The starting design is an antibody Fv directed at an archaeal DsrE family protein. Its structures and every binding outcome below come from prediction, not measurement.

Target: MAEDVLIVLNDAPYGTEKSYNGLRLAITLQARSNSVKVFLMADSVSCGLPKQETPPGYYNIGEMLERVLAKGGRVAACGSCMKARGLTVEGLVKGIEQGSMALLSEWTEKCGKIHSF

Starting design: VH: QVQLVQSGGEVKKPGASVKVSCKASGYNSDLYAVSWVRQAPGQGLEWMGWINADIRISKYAQKVQGRVSMTIDTHTSTANMELRSLRSDDTAVYYCAKDQYDEEHGFYEVSMDVWGQGTTVTVSS VL: DVVMTQSPLSLPVTLGQPASISCRSSQSLEDYRGITFLSWFQQRPGQSPRRLIYKASNRASGVPDRFSGSGSGTDFTLKISRVEAEDVGVYYCMQALRYPVTFGGGTKVEIK

The two are predicted to dock like this:
């Protein structure tokens, strides 16, 4: 049965596997015909930076976000979190939206399942 | 204990396509990450690409980009590599190699720790 | 592309004697964490390759302890402490730090 699923990420990429596991869940849910929304909060806004490089075979957070977007998922990055870190949505992977607590609240109300990483 | 068994050899004409299958069997035969490597007669090893079905990402060597597709059916533990628009210089033995799950970090790396027996593809007019 | 250069191309050896194979990469194979992305493979005549060494110095499961790997940065060595008849074949180094994954040209070990 198709679901609308919200995944909230909090951790910086590559410091822990939390953002990786959240994106792995997002990708797997999309393969099972679910709709996915990913909200980047706090340090996880840096998951959206372009030009990330990892060794062959290792996961790449930027590529995983691009795949979520390419399969029709939505990705938003907290605007105040980006501003505090000197980032703008224009500096992130194309397709990432600027998010806000208002948007997160809307997604929280509309999605049937919610996971935080 | 895991073994990779590849499909049989093939003779093809230039411009045709070939699909090489690679099935994992035995204990711990789950197949989520596979590299493909080829070896032209009398030559060394050439990496063709890699697929990770766990995160659904693939990367291909530039020389075959646009002509190659790699898939893994995780239900049947079978990897497939298709090479299209064949040329005579695609004549080679094609190997699949299982990539290691890094238990310490919980992800796959290109390690090629188990190899299939090889599939000879001959491209001639 | 990272170029992997092996020497010698051919290595005739006497049974029971040591053998040493060199591999040099065109750039460092060490990542920012200090992990070295170099592997060694053995291909016996008529067979598929078999992994011997990973991450420069770790022996793969089931590989005899007469095989050892060493080196760092751009210079790596595979040693066979006491060559046996079954060690005949071609040996390849491989880097997996950067796409595309690349192999050395191979070193053929044969018995004198």
């Amino acid at each position: 049965m198709a679901e609308d699923v919200l995944i909230v990420l909090n951790d910086a990429p590559y410091g822990t596997e939390k953002s990786y596991n959240g994106l792995r869940l997002a990708i797997t849910l999309q393969a099972r015909s679910n709709s996915v929304k990913v909200f980047l909060m706090a340090d996880s806004v840096s998951c959206g930076l372009p030009k990330q490089e990892t060794p062959p075979g290792y996961y790449n957070i930027g590529e995983m976000l691009e795949r979520v977007l390419a399969k029709g998922g939505r990705v938003a990055a907290c605007g105040s979190c980006m501003k505090a870190r000197g980032l703008t949505v224009e500096g992130l992977v194309k397709g990432i939206e600027q998010g806000s607590m208002a948007l997160l609240s809307e997604w929280t109300e509309k999605c049937g399942k919610i996971h935080s990483f | 204990q895991v073994q990779l068994v590849q499909s049989g050899g093939e003779v093809k004409k230039p411009g045709a396509s070939v699909k090489v299958s690679c099935k994992a069997s035995g204990y711990n035969s789950d197949l989520y990450a596979v590299s493909w490597v080829r070896q032209a007669p009398g030559q060394g090893l050439e990496w063709m690409g890699w697929i990770n079905a766990d995160i659904r990402i693939s990367k291909y060597a530039q020389k075959v980009q646009g002509r190659v597709s790699m898939t893994i059916d995780t239900h049947t533990s079978t990897a497939n590599m298709e090479l299209r628009s064949l040329r005579s210089d695609d004549t080679a033995v094609y190997y699949c190699a299982k990539d290691q799950y890094d238990e310490e970090h919980g992800f796959y790396e290109v390690s090629m720790d188990v190899w299939g027996q090889g599939t000879t593809v001959t491209v001639s007019s | 592309d990272v170029v992997m250069t092996q020497s010698p191309l051919s290595l005739p050896v006497t049974l029971g004697q040591p053998a040493s194979i060199s591999c040099r990469s065109s750039q460092s194979l060490e990542d920012y964490r200090g992990i070295t992305f170099l592997s060694w493979f053995q291909q016996r005549p008529g067979q598929s390759p078999r992994r011997l060494i990973y991450k420069a110095s770790n022996r793969a499961s089931g590989v005899p302890d007469r095989f050892s790997g060493s080196g760092s940065g751009t210079d790596f060595t595979l040693k066979i402490s006491r060559v046996e008849a079954e060690d005949v074949g071609v040996y390849y180094c491989m880097q997996a730090l950067r796409y595309p994954v690349t192999f050395g040209g191979g070193t053929k070990v044969e018995i004198k």

Numbering is sequential along each chain. Binder residues are marked VH or VL; unmarked residues are the target's.

CDR-H2 lies against the target's helices, where VH D54 forms a salt bridge with R24, VH K59 forms one with E63, and VH I55 and VH R56 add packing. CDR-H3 and the VL loops surround the target loop from P55 to Y59, with VH F107 resting against Y20, Y58 and Y59.

## Step 1

VH W50N, R56W and F107R — predicted call: no difference. VH W56 keeps the arginine's contacts with I27, A31 and R67 without placing like charge beside R67. VH R107 trades Y20 packing for a salt bridge with E17. However, VH N50 only grazes G57, and VH E109 loses its hydrogen bond to Y58. Gains and losses may cancel, and the start remains the incumbent.

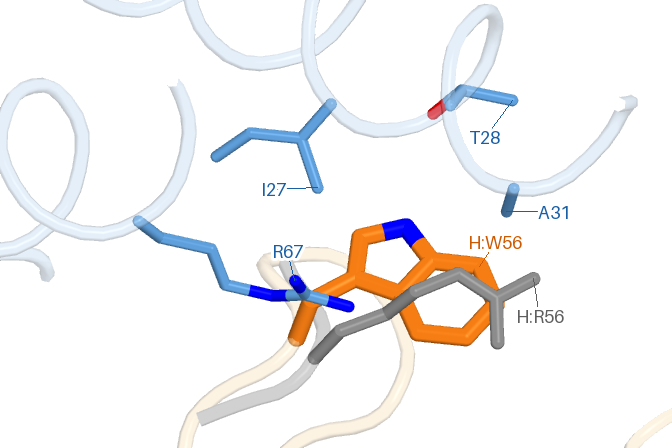
VH R56W near I27, T28, A31 and R67, with the old side chain gray, the new one orange and target residues blue. Dashes in these pictures mark polar contacts in a single prediction; the discussion ignores those that don't recur across predictions.

## Step 2

The VH F107H and Y108F variant is predicted to bind about as well. VH H107 holds Y58 and Y59 but not Y20, VH F108 gains a backbone hydrogen bond with Y58, and VH R56 stops packing against R67. Neither edit is kept.

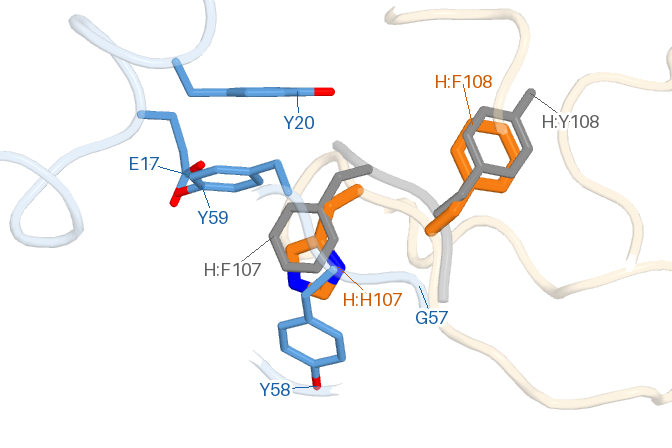
VH F107H and Y108F with E17, Y20, G57, Y58 and Y59.

## Step 3

For predicted binding, VH D54E, D99L and F107H with VL L97D are beneficial. VH E54 keeps the R24 salt bridge and adds packing, plausibly through its extra methylene. VH H107 again holds Y58 and Y59, while VH L99 and VL D97 make only glancing contact. In CDR-L1, VL D31 gains P55 and VL Y32 gains Y14, although CDR-L3 loses its polar links to E53 and G57. No edit can be credited alone, and all four enter the incumbent.

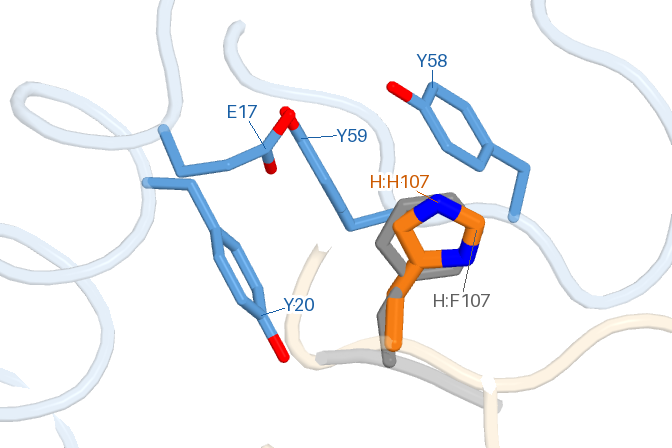
VH F107H with E17, Y20, Y58 and Y59.

## Step 4

VH E54L and G106F — predicted call: worse. Leucine cannot pair with R24 and makes no steady contact. VH F106 packs against E17, but the glycine's backbone hydrogen bond to Y20 goes, as does VH H107's contact with Y59. Added hydrophobic bulk seems a poor exchange for these polar links.

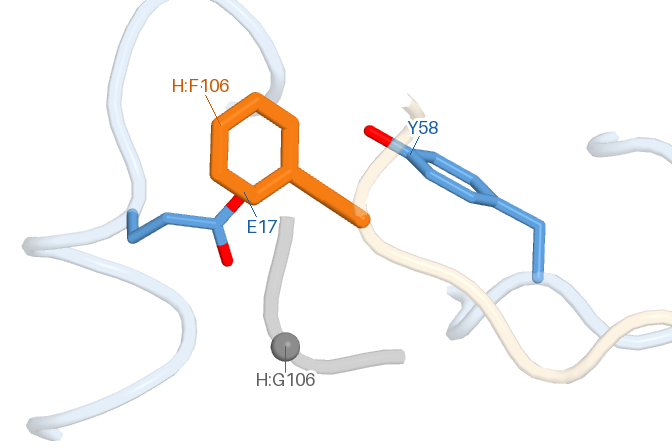
VH G106F near E17 and Y58, with the old binder laid onto the new pose.

## Step 5

The variant with VH W50H, VH H107M and VL R98I is predicted to bind worse. VH H50 shifts from G57 to P56, VH M107 retains Y58 and Y59, and VL I98 stays peripheral. VH G106 loses its bond to Y20, while VL Y99 regains one to the G57 backbone. These exchanges do not clearly explain the decline.

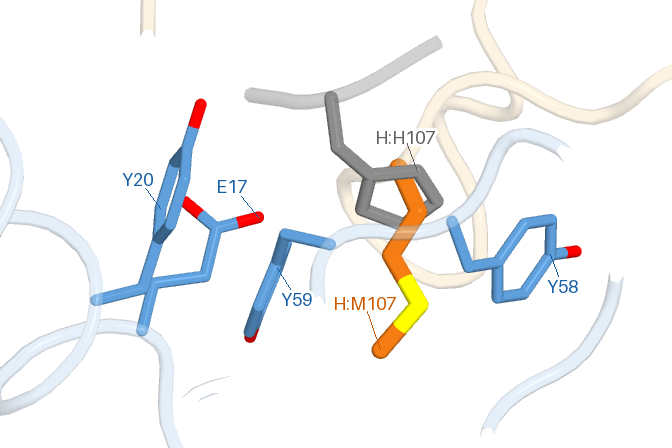
VH H107M with E17, Y20, Y58 and Y59.

## Step 6

For predicted binding, VH I55F, Y108E and V110I with VL Y32S are strongly detrimental. The complex cannot be modelled with confidence, so the new contacts are unknown. In the incumbent, VH I55 fits against R24 and M64, VH V110 against P56, and VL Y32 against Y14 and P55. Crowding by phenylalanine and loss of the tyrosine ring are both possible causes.

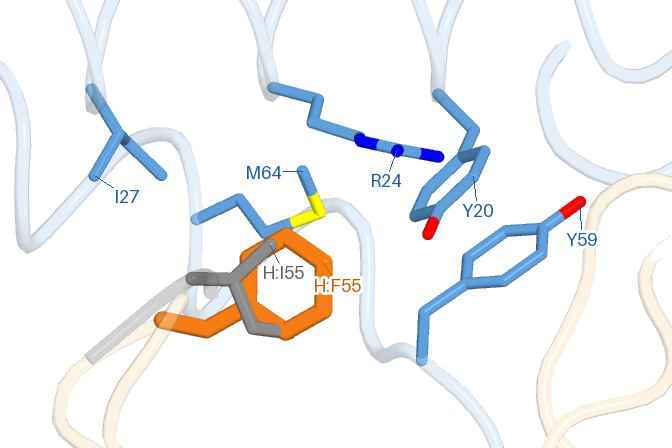
VH I55F with Y20, R24, I27, Y59 and M64.

## Step 7

VH G106N and Y108F with VL A96P and R98H — predicted call: worse. VH N106 packs against E17 and Y20 in place of the glycine's hydrogen bond, and VH F108 bonds to the G57 backbone. The edited VL residues only brush P56. Elsewhere, VH H107 loses Y59 and CDR-L1 loses contacts with Y14 and P55, which may outweigh the additions.

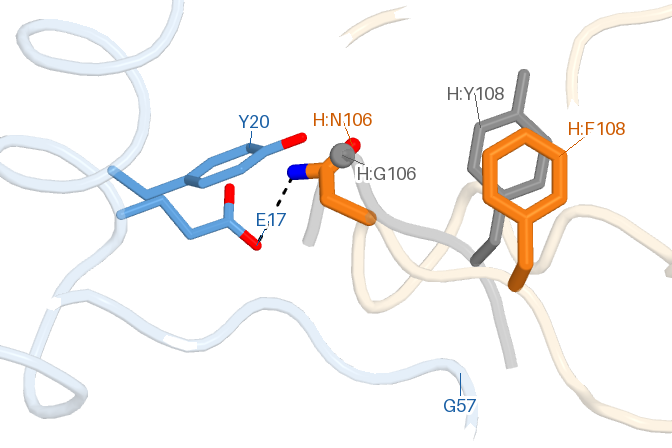
VH G106N and Y108F with E17, Y20 and G57.

## Step 8

The VH Y101L and V110M variant is predicted to bind far better. VH M110 covers both P56 and G57, where valine reaches only P56. A long, flexible side chain probably suits the surface offered by proline and glycine. VH 101 has no steady contact before or after, though an indirect contribution is possible. Both edits are carried forward.

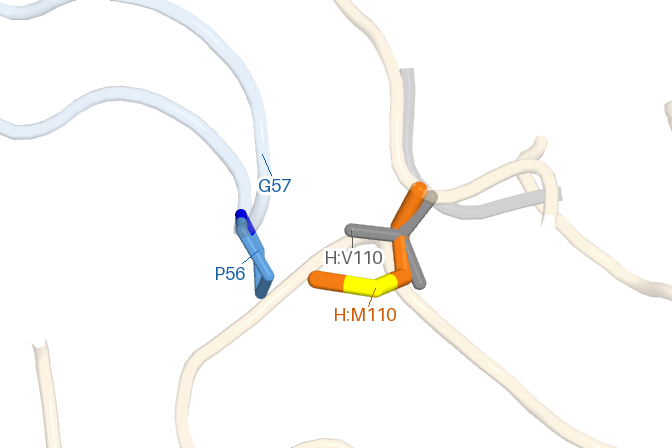
VH V110M with P56 and G57.

## Step 9

For predicted binding, VH R56T and L99G with VL D31N and Y99F are strongly detrimental. The short VH T56 keeps R67 packing but loses I27 and the backbone hydrogen bond. VH G99 makes no steady contact, and VL F99 loses P55, which VL N31 retains. Links to R24, Y20 and Y58 also go, despite some new packing. The damage appears spread across the site.

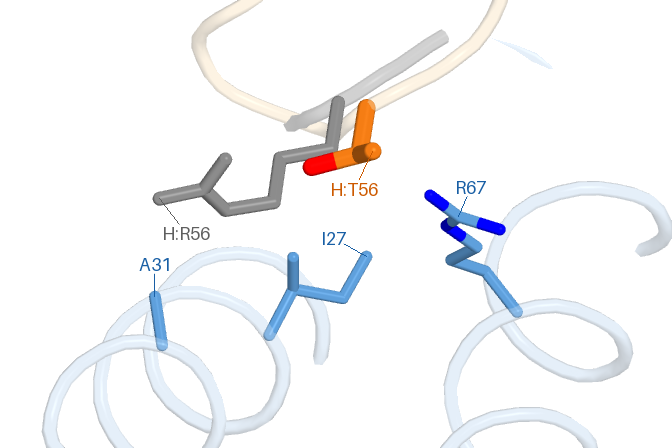
VH R56T with I27, A31 and R67.

## Step 10

VH E109L with VL D31G and Y32F — predicted call: better. VH L109 packs against Y58, where the glutamate only skims G57. VL F32 gives up a hydrogen bond to Y58 but adds T54 to its packing on Y14, P55 and Y58, while VL G31 leaves P55. VH H107 now hydrogen-bonds to Y58, VH I55 reaches Y59, and VH L99 settles against G57. Closer nonpolar packing around this loop may explain the gain. All three edits join the incumbent.

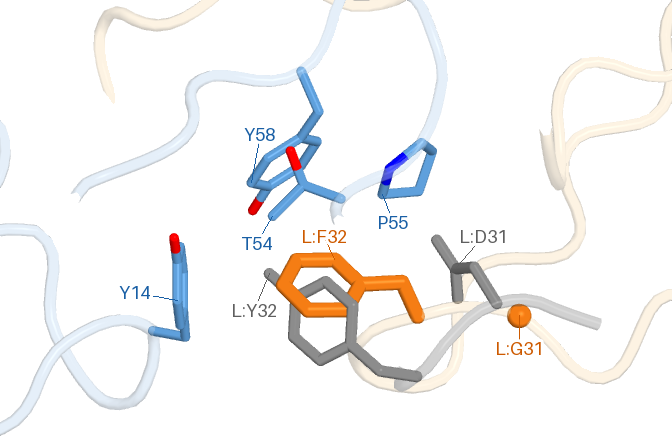
VL Y32F and D31G with Y14, T54, P55 and Y58.

## Step 11

The VH R56E and VL D97V variant is predicted to bind worse. VH E56 gains a salt bridge with K71 and a backbone hydrogen bond to R67, but loses I27. VL V97 stays marginal, and packing against Y59, G57 and Y14 falls away elsewhere. Matching the local charge apparently does not repay the lost packing.

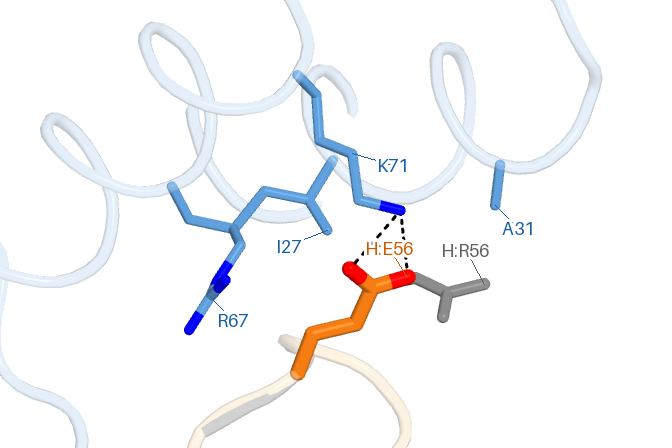
VH R56E with I27, A31, R67 and K71.

## Step 12

For predicted binding, VL A96L and V101L are strongly detrimental. VL L96 barely meets P56, and VL L101 packs there as valine does. The losses appear across the Fv: VH I55 leaves Y59, VH L99 leaves G57, and VH H107 loses its bond to Y58. Extra bulk in CDR-L3 may shift how the target sits.

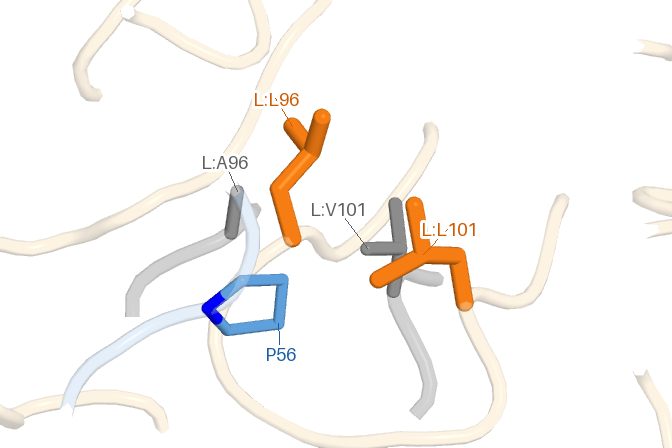
VL V101L and A96L with P56.

## Step 13

VH E54D and H107F with VL F32Y and F37H — predicted call: far worse. VH D54 loses the R24 salt bridge. VH F107 keeps only Y58 packing, where histidine also reaches E17, Y20 and Y59. VL Y32 loses Y14 and T54, and VL H37 trades P55 for a hydrogen bond to Y58. Three of these edits restore starting residues, which seem to suit the altered interface less well.

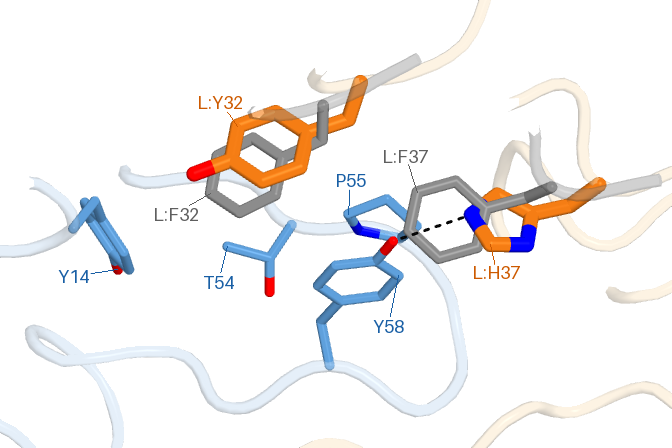
VL F32Y and F37H with Y14, T54, P55 and Y58.

## Step 14

The variant with VH R56T and H107M plus VL R33W and D97M is predicted to bind far worse. VL R33 hydrogen-bonds to Y58, Y59 and the backbone of Y14 and G15, and pairs with E17. Tryptophan replaces that network with Y58 packing alone. VH M107 touches only G57 and Y58, VH T56 loses I27, and VL M97 stays marginal. The R24 salt bridge also goes, and a restored one from VL R98 to E53 seems unable to compensate.

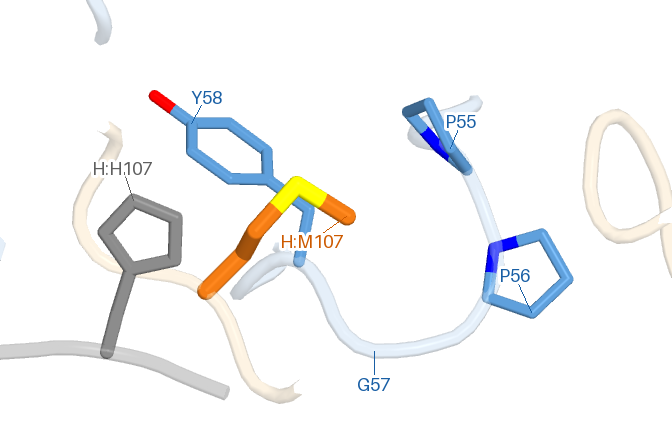
VH H107M with P55, P56, G57 and Y58, with the old binder laid onto the new pose.

## Step 15

For predicted binding, VH M110L and VL F32W are strongly detrimental. Both new side chains touch the same residues as the old ones, so their own contacts do not explain the result. VH I55 loses Y59, VH L99 loses G57, and VL R33 stops packing on Y14. Branching or a larger ring may displace these neighbors.

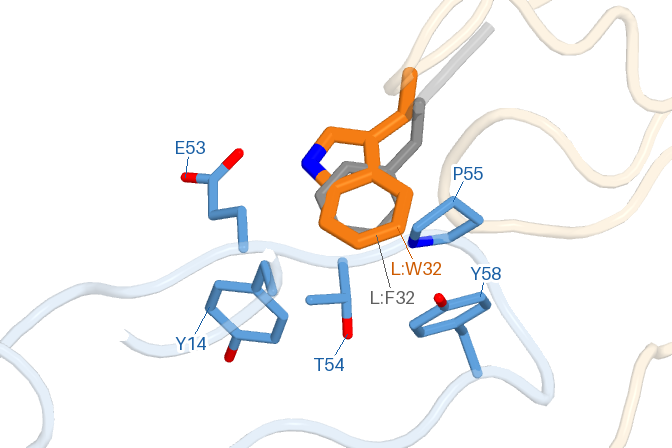
VL F32W with Y14, E53, T54, P55 and Y58.

## Step 16

VH E54L and H107P with VL F32E and Y99K — predicted call: far worse. No reliable pose emerges, so any explanation is tentative. The edits remove R24's charge partner and the histidine that bonds to Y58, and put charges where rings pack against P55 and P56.

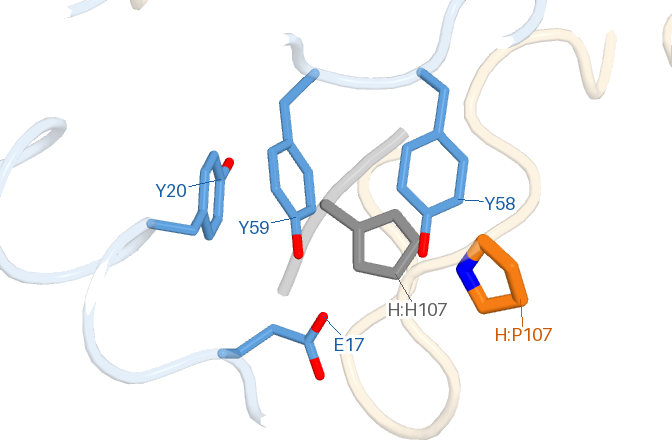
VH H107P with E17, Y20, Y58 and Y59, with the variant laid onto the earlier design's pose.

## What the target wants

The best design is the incumbent from step 10, with a confidently modelled interface and far better predicted binding than the start. It carries VH D54E, D99L, Y101L, F107H, E109L and V110M, and VL D31G, Y32F and L97D.

Final design: VH: QVQLVQSGGEVKKPGASVKVSCKASGYNSDLYAVSWVRQAPGQGLEWMGWINAEIRISKYAQKVQGRVSMTIDTHTSTANMELRSLRSDDTAVYYCAKLQLDEEHGHYLMSMDVWGQGTTVTVSS VL: DVVMTQSPLSLPVTLGQPASISCRSSQSLEGFRGITFLSWFQQRPGQSPRRLIYKASNRASGVPDRFSGSGSGTDFTLKISRVEAEDVGVYYCMQADRYPVTFGGGTKVEIK

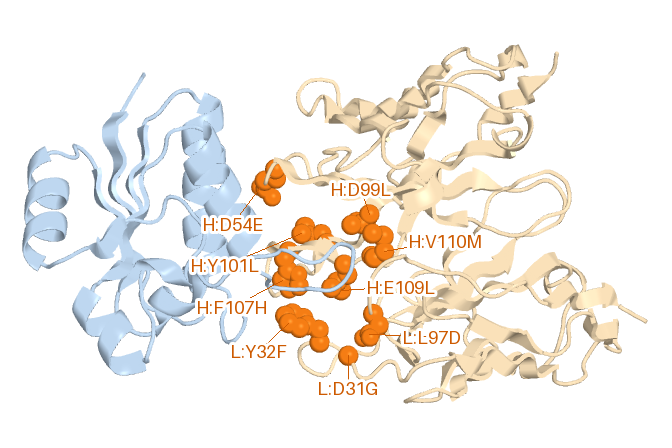
The final complex, with the target pale blue, the binder pale orange and side chains that differ from the start as orange spheres.

The predictions favor closely fitted nonpolar side chains around the target's T54 to Y58 loop: methionine at VH 110, leucine at VH 99 and 109, phenylalanine at VL 32 and 37, tyrosine at VL 99 and valine at VL 101. Around E17, Y20 and the Y58 and Y59 pair, they favor polar partners, namely VL R33, VH H107 and the backbone of VH G106.

On the helices, they favor glutamate at VH 54 for R24, isoleucine at VH 55, and a side chain at VH 56 large enough to reach I27. The salt bridge from VH K59 to E63 is present in the final design but untested.

The predictions disfavor variants that remove R24's partner, add a side chain at VH 106, shorten VH 56 or enlarge VL 96 and 101. Even the conservative pair VH M110L and VL F32W fares badly, so shape appears to matter as much as hydrophobicity. Because every step combines edits, these preferences are inferences from groups of changes.